# A minibinder for an ACB domain-containing protein

The target is an ACB domain-containing protein from Mesangiospermae.

Target sequence: MASIDLPPPSNSKKSTDANENETPSLPWEEFEEFAEKAKTLPDTISNEDKLLLYGLYKQATVGPVTTGRPGIFNLKDRYKWDAWKAVEGKSKEEAMADYITKVKQLLEEASASTS

Starting binder sequence: QPSPAVERFVQAQEAILRVEMREVGVSEGRIDEVFRAMRERQAAAGDLTEAGYERKLDQLRAGIAALRRFMAYDQ

Predicted complex (target, then binder):
């Protein structure tokens, strides 16, 4: 399986999450759940949606992009950077919520439109 | 300006790669930007040989393959 360069979410083993408070309005656990579910999305989701999920994931887990735009021939990393840059204005909390919402939407659409 | 033989070689490769980039979803504007950037870099370096272009075309082929894998296999 070709991999997106995503940092693995902690499976809550390290108590570093204690400070994050795991509040109901911004559930890190729900974000991690839907990041795992996103791996089951079909190949037929649009490239735009794949890139949006990538950007929101990076914004949620890392925060705003701080690196320069990759070179013109590095097509993959340039598209990934652009997707991350496009959501840099969102807080980590907003990015988590938008990510969860988008994965739910895509899962519903995939089950409704297959065959 | 490259020789006519080199120009023909580059145009043929660009035509092939444009089809491949469309297949993975690259917009025509970005495709044009990539080819323009390749030619501008070779002109600035003074390397208008087939070998010079071949190196850049190989870099682009690797970039297309990486993008296709990301778009097709990583979700």
């Amino acid at each position: 399986m070709a991999s997106i360069d995503l940092p693995p979410p902690s499976n809550s083993k390290k108590s570093t999450d204690a400070n994050e408070n795991e509040t109901p309005s911004l559930p890190w656990e729900e974000f991690e759940e839907f990041a795992e579910k996103a791996k089951t999305l079909p190949d037929t989701i649009s490239n735009e949606d794949k890139l949006l999920l990538y950007g929101l994931y990076k914004q949620a887990t890392v925060g705003p992009v701080t690196t320069g735009r990759p070179g013109i021939f590095n097509l993959k990393d340039r598209y990934k950077w652009d997707a991350w840059k496009a959501v840099e204005g969102k807080s980590k909390e907003e990015a988590m919520a938008d990510y969860i919402t988008k994965v739910k939407q895509l899962l519903e659409e995939a089950s409704a439109s297959t065959s | 300006q490259p020789s006519p033989a080199v120009e023909r070689f580059v145009q043929a490769q660009e035509a092939i790669l444009r089809v491949e980039m469309r297949e993975v979803g690259v917009s025509e504007g970005r495709i044009d930007e990539v080819f323009r950037a390749m030619r501008e870099r070779q002109a600035a370096a003074g390397d208008l040989t087939e070998a010079g272009y071949e190196r850049k075309l190989d870099q682009l082929r690797a970039g297309i393959a990486a993008l296709r894998r990301f778009m097709a296999y990583d979700q």

All structures and binding effects described here are computed, not measured.

## The C-terminal loop and the helices before it

Gln59Arg + Met71Lys + Tyr73Ser, applied to the starting binder, yields a far looser predicted complex. In the baseline, the best design so far, binder Met71 lies against target Asn47 and Leu51 and makes a backbone hydrogen bond with Lys50. Binder Gln59 only grazes target Phe73, and binder Tyr73 has no lasting partner. The variant cannot be placed reliably, so its contacts offer no explanation.

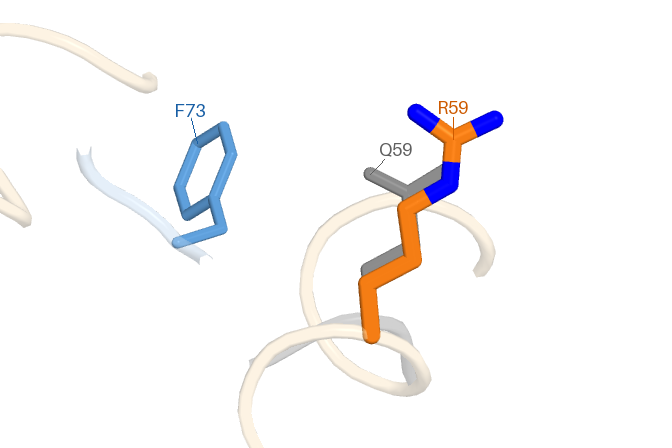
Gln59Arg near target Phe73, overlaid on the baseline pose, with the old side chain gray, the new one orange and the target's residues blue. Each close-up shows one of several predicted models, with close polar atoms joined by dashes; the discussion ignores those that don't recur across predictions.

In the Arg30Met + Met71Phe variant, predicted recognition of the target is about equal to that of the baseline, which is retained. Binder Arg30, on helix 2, forms a salt bridge with target Asp82 but sits near the like charges of Arg69 and Arg78. Methionine keeps its contact with target Tyr79 and adds Leu75, perhaps offsetting the lost bridge with packing and reduced repulsion. Phe71 preserves the binder loop's contacts and also leans on target Lys50.

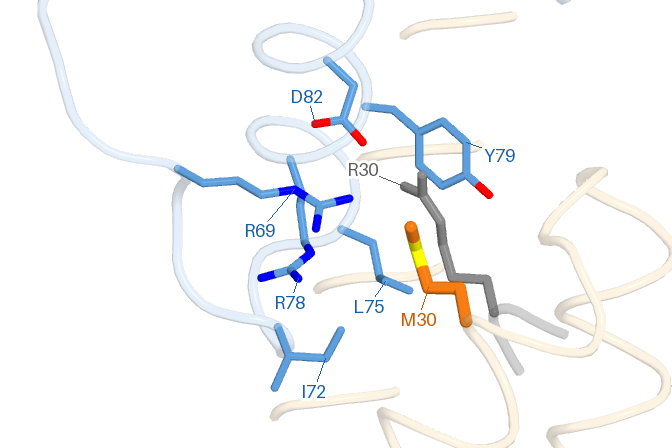
Arg30Met among target Arg69, Leu75, Arg78, Tyr79 and Asp82.

The Ala66Gln + Met71Ile variant shows reduced binding in the prediction. Binder residue 66 meets target Lys76 either way, but Ile71 merely brushes target Asn47, giving up Leu51 and the hydrogen bond to Lys50. Binder Val24 also loses its backbone hydrogen bond to Asn47, although binder Leu60 gains target Phe73. Isoleucine branches close to the backbone and may fit this loop poorly, but neither edit is tested alone.

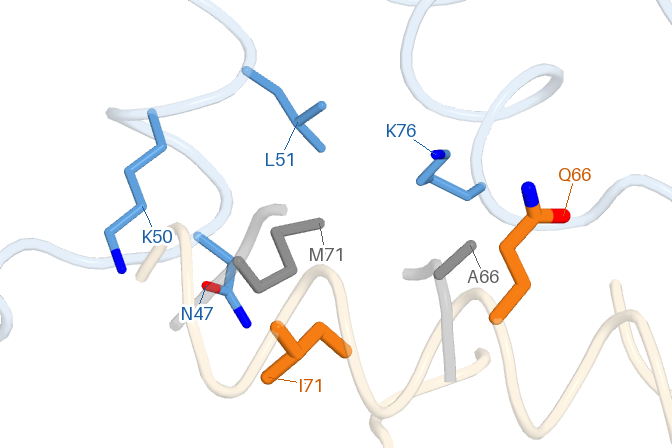
Met71Ile and Ala66Gln with target Asn47, Lys50, Leu51 and Lys76.

Met38Gly + Leu60Tyr is expected to lower affinity sharply. Binder Met38 and Leu60 cover the hydrophobic target residues Phe73 and Leu75, respectively, and the variant has no dependable pose. Glycine removes a side chain and tends to destabilize helices, while tyrosine adds bulk and a polar group. Either could spoil the fit.

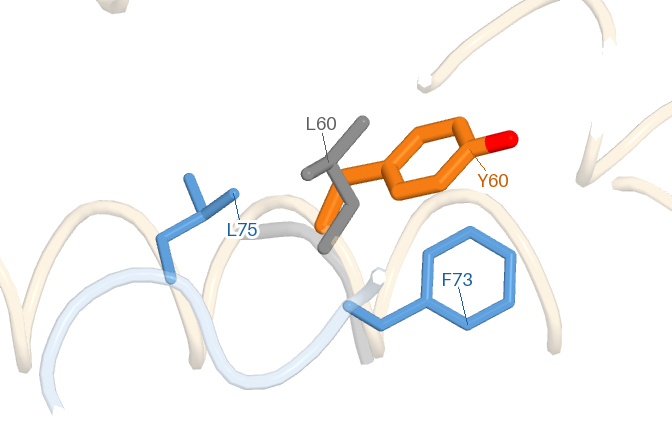
Leu60Tyr overlaid on the baseline pose beside target Phe73 and Leu75.

Carrying Ala15Arg + Phe70Met + Asp74Met, the binder forms a stronger predicted interaction, and all three edits enter the baseline. Binder Asp74 has no stable contact, whereas Met74 rests against target Lys50, whose long carbon chain can accept a nonpolar neighbor. Met70 keeps the phenylalanine's contacts with target Lys76 and Lys80 but loses Leu51. Binder residue 15 has no regular partner before or after. The added contact at 74 is a plausible, though unisolated, cause.

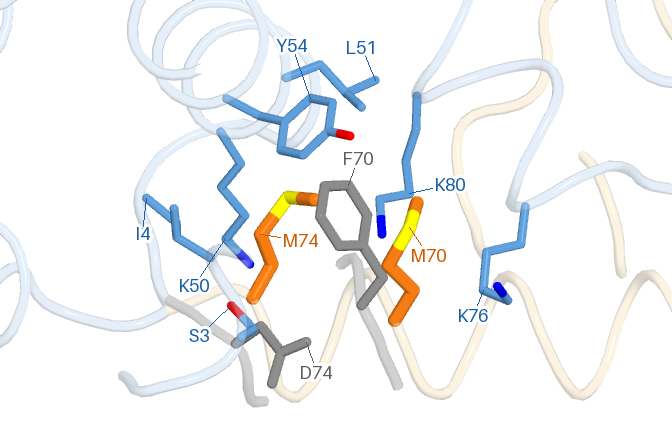
Phe70Met and Asp74Met with target Lys50, Leu51, Tyr54, Lys76 and Lys80.

Arg30Ile + Val34Leu + Leu67Thr yields a much looser binder by computation, with no trustworthy pose. In the baseline, Val34 sits against target Ile72 and Phe73, and Leu67 spans target Leu75, Lys76 and Tyr79. A short, polar threonine may leave that surface uncovered, though crowding at binder position 34 or loss of the Arg30 salt bridge could also contribute.

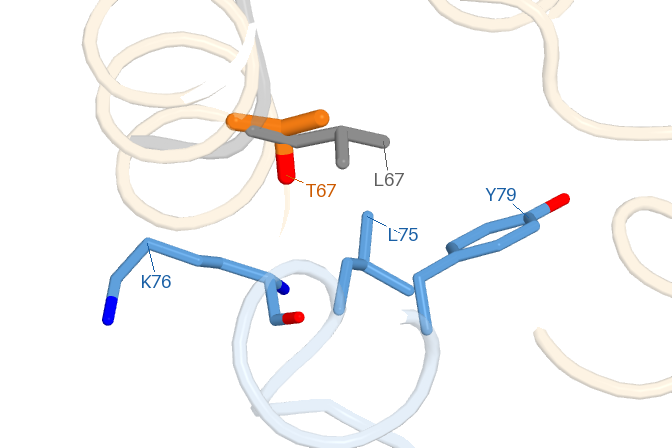
Leu67Thr overlaid on the baseline pose with target Leu75, Lys76 and Tyr79.

In the Met71Tyr variant, predicted recognition improves, and the edit is carried forward. Tyrosine, like methionine, lies against target Asn47 and Leu51 and keeps the backbone hydrogen bond to Lys50. The gain belongs to this edit, but the unchanged partners do not explain it. A rigid ring may simply fill the same space better.

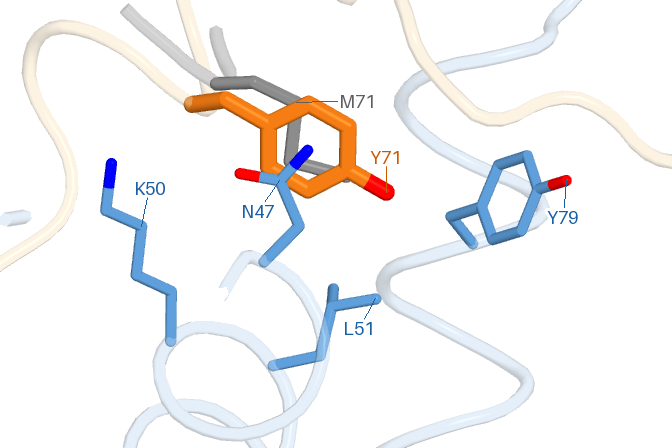
Met71Tyr with target Asn47, Lys50, Leu51 and Tyr79.

The Arg41Lys + Met74Gln variant shows weaker computed binding. Binder residue 41 touches target Phe73 in both designs. Binder Met74 by now nestles among target Lys50, Leu51 and Tyr54, whereas Gln74 only skims target Leu41 and Asp43. A polar amide probably suits the methionine's site less well. New contacts from binder Ala37 and Leu60, to target Ile72 and Phe73 respectively, do not make up the difference.

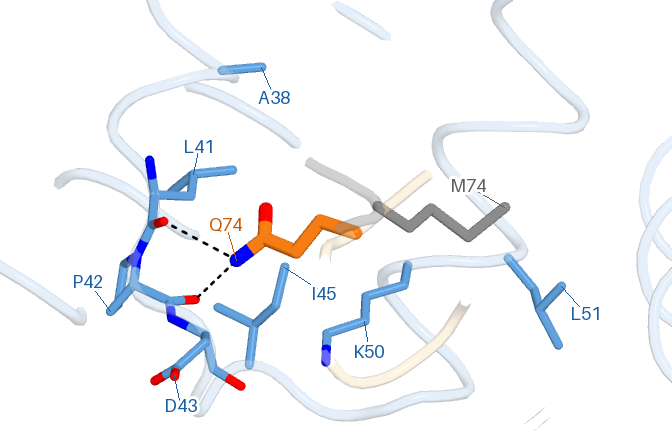
Met74Gln with target Leu41, Asp43, Lys50 and Leu51.

Arg30Pro + Ala66Leu + Leu67Tyr is expected to reduce affinity greatly, and no reliable complex emerges. Proline removes the salt bridge to target Asp82 and may distort binder helix 2. The other edits enlarge neighboring helix 3 residues that already touch target Lys76, so crowding is also possible.

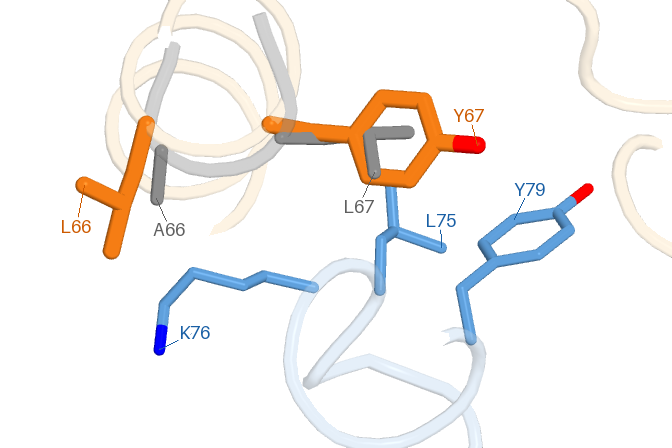
Leu67Tyr and Ala66Leu overlaid on the baseline pose near target Leu75, Lys76 and Tyr79.

With Lys56Ile + Tyr71Lys, the modelled interaction is stronger than that of the baseline, and both edits are kept. Binder Ile56 reaches target Phe73, a hydrophobic pairing where lysine has no lasting contact. Binder Lys71 exchanges the tyrosine's contacts for a salt bridge with target Asp43. The binder also repositions: its Met21 meets target Leu75, its Val26 meets Tyr79, and its Val24 makes a backbone hydrogen bond with Asn47. Meanwhile its Leu67 leaves target Leu75 and Tyr79, and its Met70 leaves Lys80. Neither edit can take sole credit, and Lys71 also occurs in the much poorer first variant, so its value may depend on context.

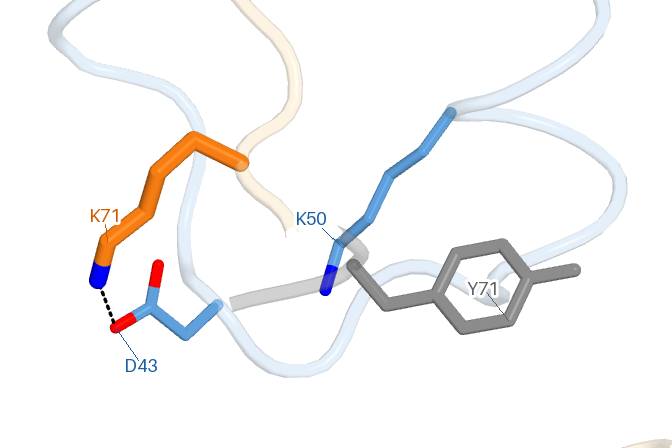
Tyr71Lys with target Asp43 and Lys50, the previous binder overlaid on the new pose.

## The end of helix 1 and other contact points

Val24Asn + Val26Tyr + Met38Trp, applied to this baseline, yields a far looser predicted binder that cannot be positioned with confidence. The three original residues engage target Asn47, Tyr79 and Phe73, respectively. Two large aromatic rings may overfill sites that are already occupied, and asparagine may disturb the end of helix 1.

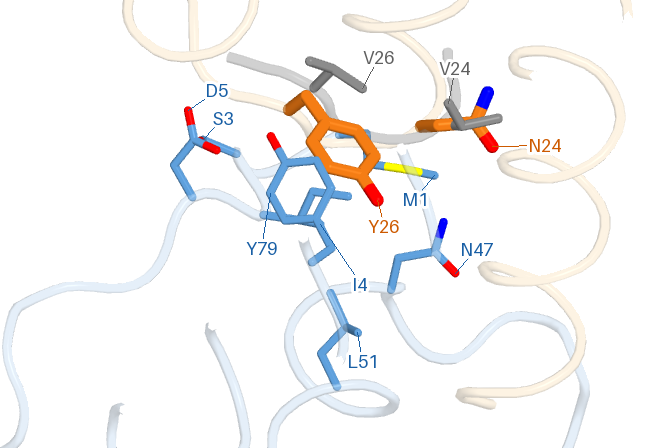
Val26Tyr and Val24Asn overlaid on the baseline pose near target Asn47, Leu51 and Tyr79.

In the Met21Lys + Tyr73Asp variant, computed recognition is much poorer, again without a credible pose. Binder Met21 covers target Leu75, and binder Tyr73, initially without a partner, now lies along target Ala38 and Lys39. Both edits replace packing surface with a charge, which may be costly to draw out of water.

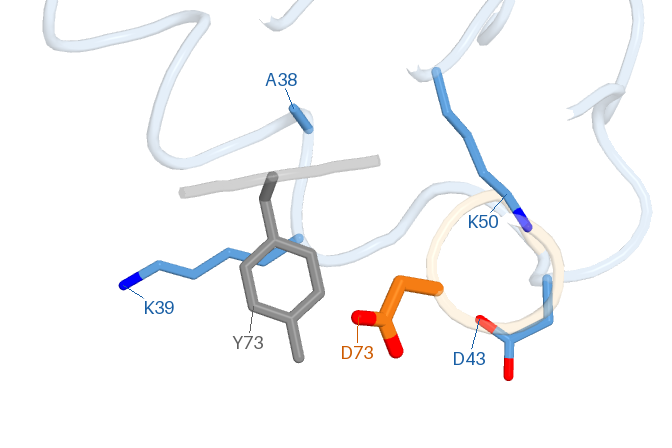
Tyr73Asp overlaid on the baseline pose with target Ala38, Lys39, Asp43 and Lys50.

The Val24Tyr variant shows greatly reduced predicted binding. The backbone hydrogen bond to target Asn47 survives, but the binder moves, and its Met21, Ala37 and Ala72 lose target Leu75, Phe73 and Leu41, respectively. The larger ring seems to be accommodated only at the expense of packing across the interface.

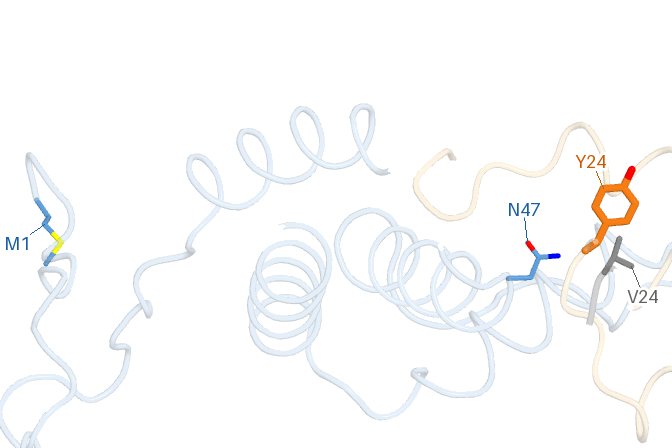
Val24Tyr with target Met1 and Asn47.

## Helix 3 and the turn after helix 1

Ala66Val is expected to lower affinity steeply. Binder Ala66 sits directly against target Lys76, and with valine no convincing pose is found. Valine's branching near the backbone may crowd a close approach, and it also favors helices less than alanine does.

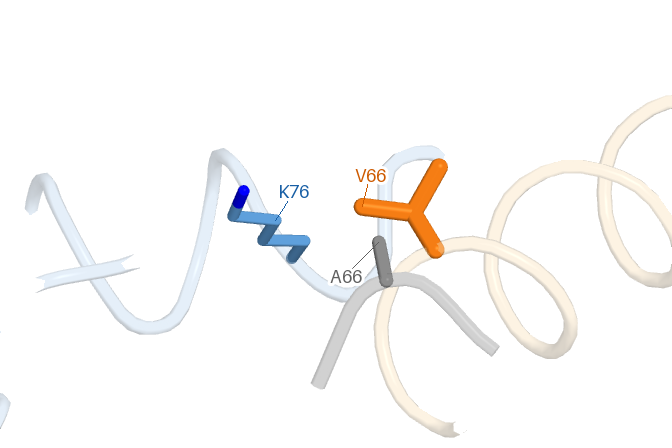
Ala66Val beside target Lys76.

Carrying Val24Ser + Ala66Gln, the binder forms a far weaker predicted interaction. Gln66 still touches target Lys76, but binder residues 24 and 67 both lose backbone hydrogen bonds to target Asn47, which Ser24 scarcely reaches. Binder Leu67 regains target Tyr79, and binder Met74 trades target Tyr57 for Lys50. Loosening around Asn47 may be responsible. The earlier variant containing Gln66 also loses the bond from position 24, so serine need not be the cause.

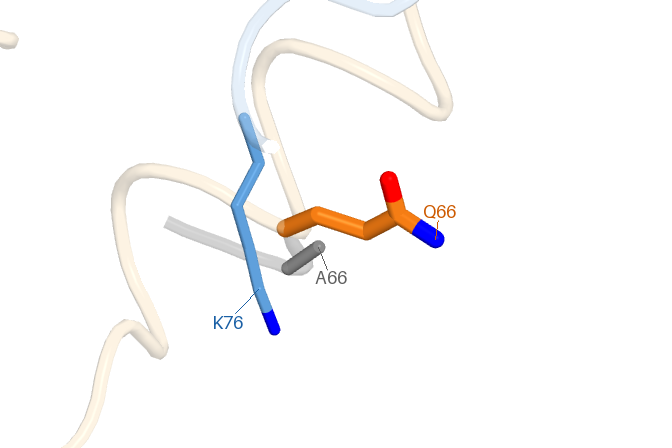
Ala66Gln beside target Lys76.

Ser27Lys yields a binder predicted to be roughly equivalent to the baseline, and the edit is not kept. Binder Ser27 hardly meets target Tyr79, while Lys27 makes a backbone hydrogen bond with it. The new bond may do little more than replace one with water.

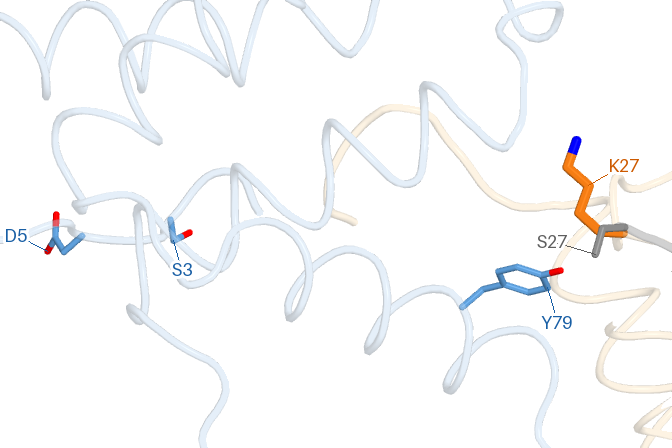
Ser27Lys with target Ser3, Asp5 and Tyr79.

## The whole interface

The best design carries Ala15Arg + Lys56Ile + Phe70Met + Met71Lys + Asp74Met relative to the start. It is predicted to bind far better, with a confidently modelled interface.

Final sequence: QPSPAVERFVQAQERILRVEMREVGVSEGRIDEVFRAMRERQAAAGDLTEAGYERILDQLRAGIAALRRMKAYMQ

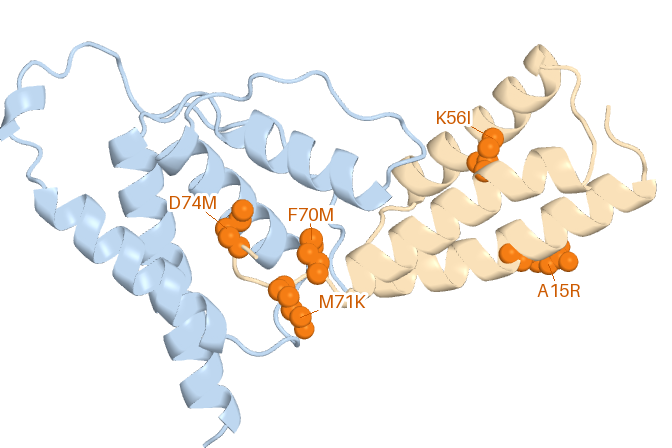
The final complex, with the target pale blue, the binder pale orange and side chains that differ from the start as orange spheres.

The predictions favor a largely hydrophobic cover for target Ile72, Phe73 and Leu75, supplied by binder Met21, Val34, Ala37, Met38, Ile56 and Leu60. Compact residues suit the close approaches: binder Val24 at target Asn47, Ala66 at target Lys76 and, less certainly, Val26 at target Tyr79. Binder Leu67 links target Asn47 and Lys76. Binder Arg30 pairs with target Asp82, although one variant without that bridge fares about as well.

In the binder's C-terminal loop, the predictions favor methionine at 70, against target Asn47, Lys50, Leu51 and Lys76, and at 74, against target Tyr54 and Tyr57. Binder Ala72 and Tyr73 add packing between them. Position 71 can serve through tyrosine against target Leu51 or, alongside binder Ile56 in the shifted pose, through lysine paired with target Asp43.

The clearest things to avoid are a bulky ring at binder position 24 and valine at 66, each tested alone. Combined edits also caution against glutamine at 66, isoleucine at 71, and replacing the hydrophobic contacts with glycine, polar or charged groups, or much larger rings.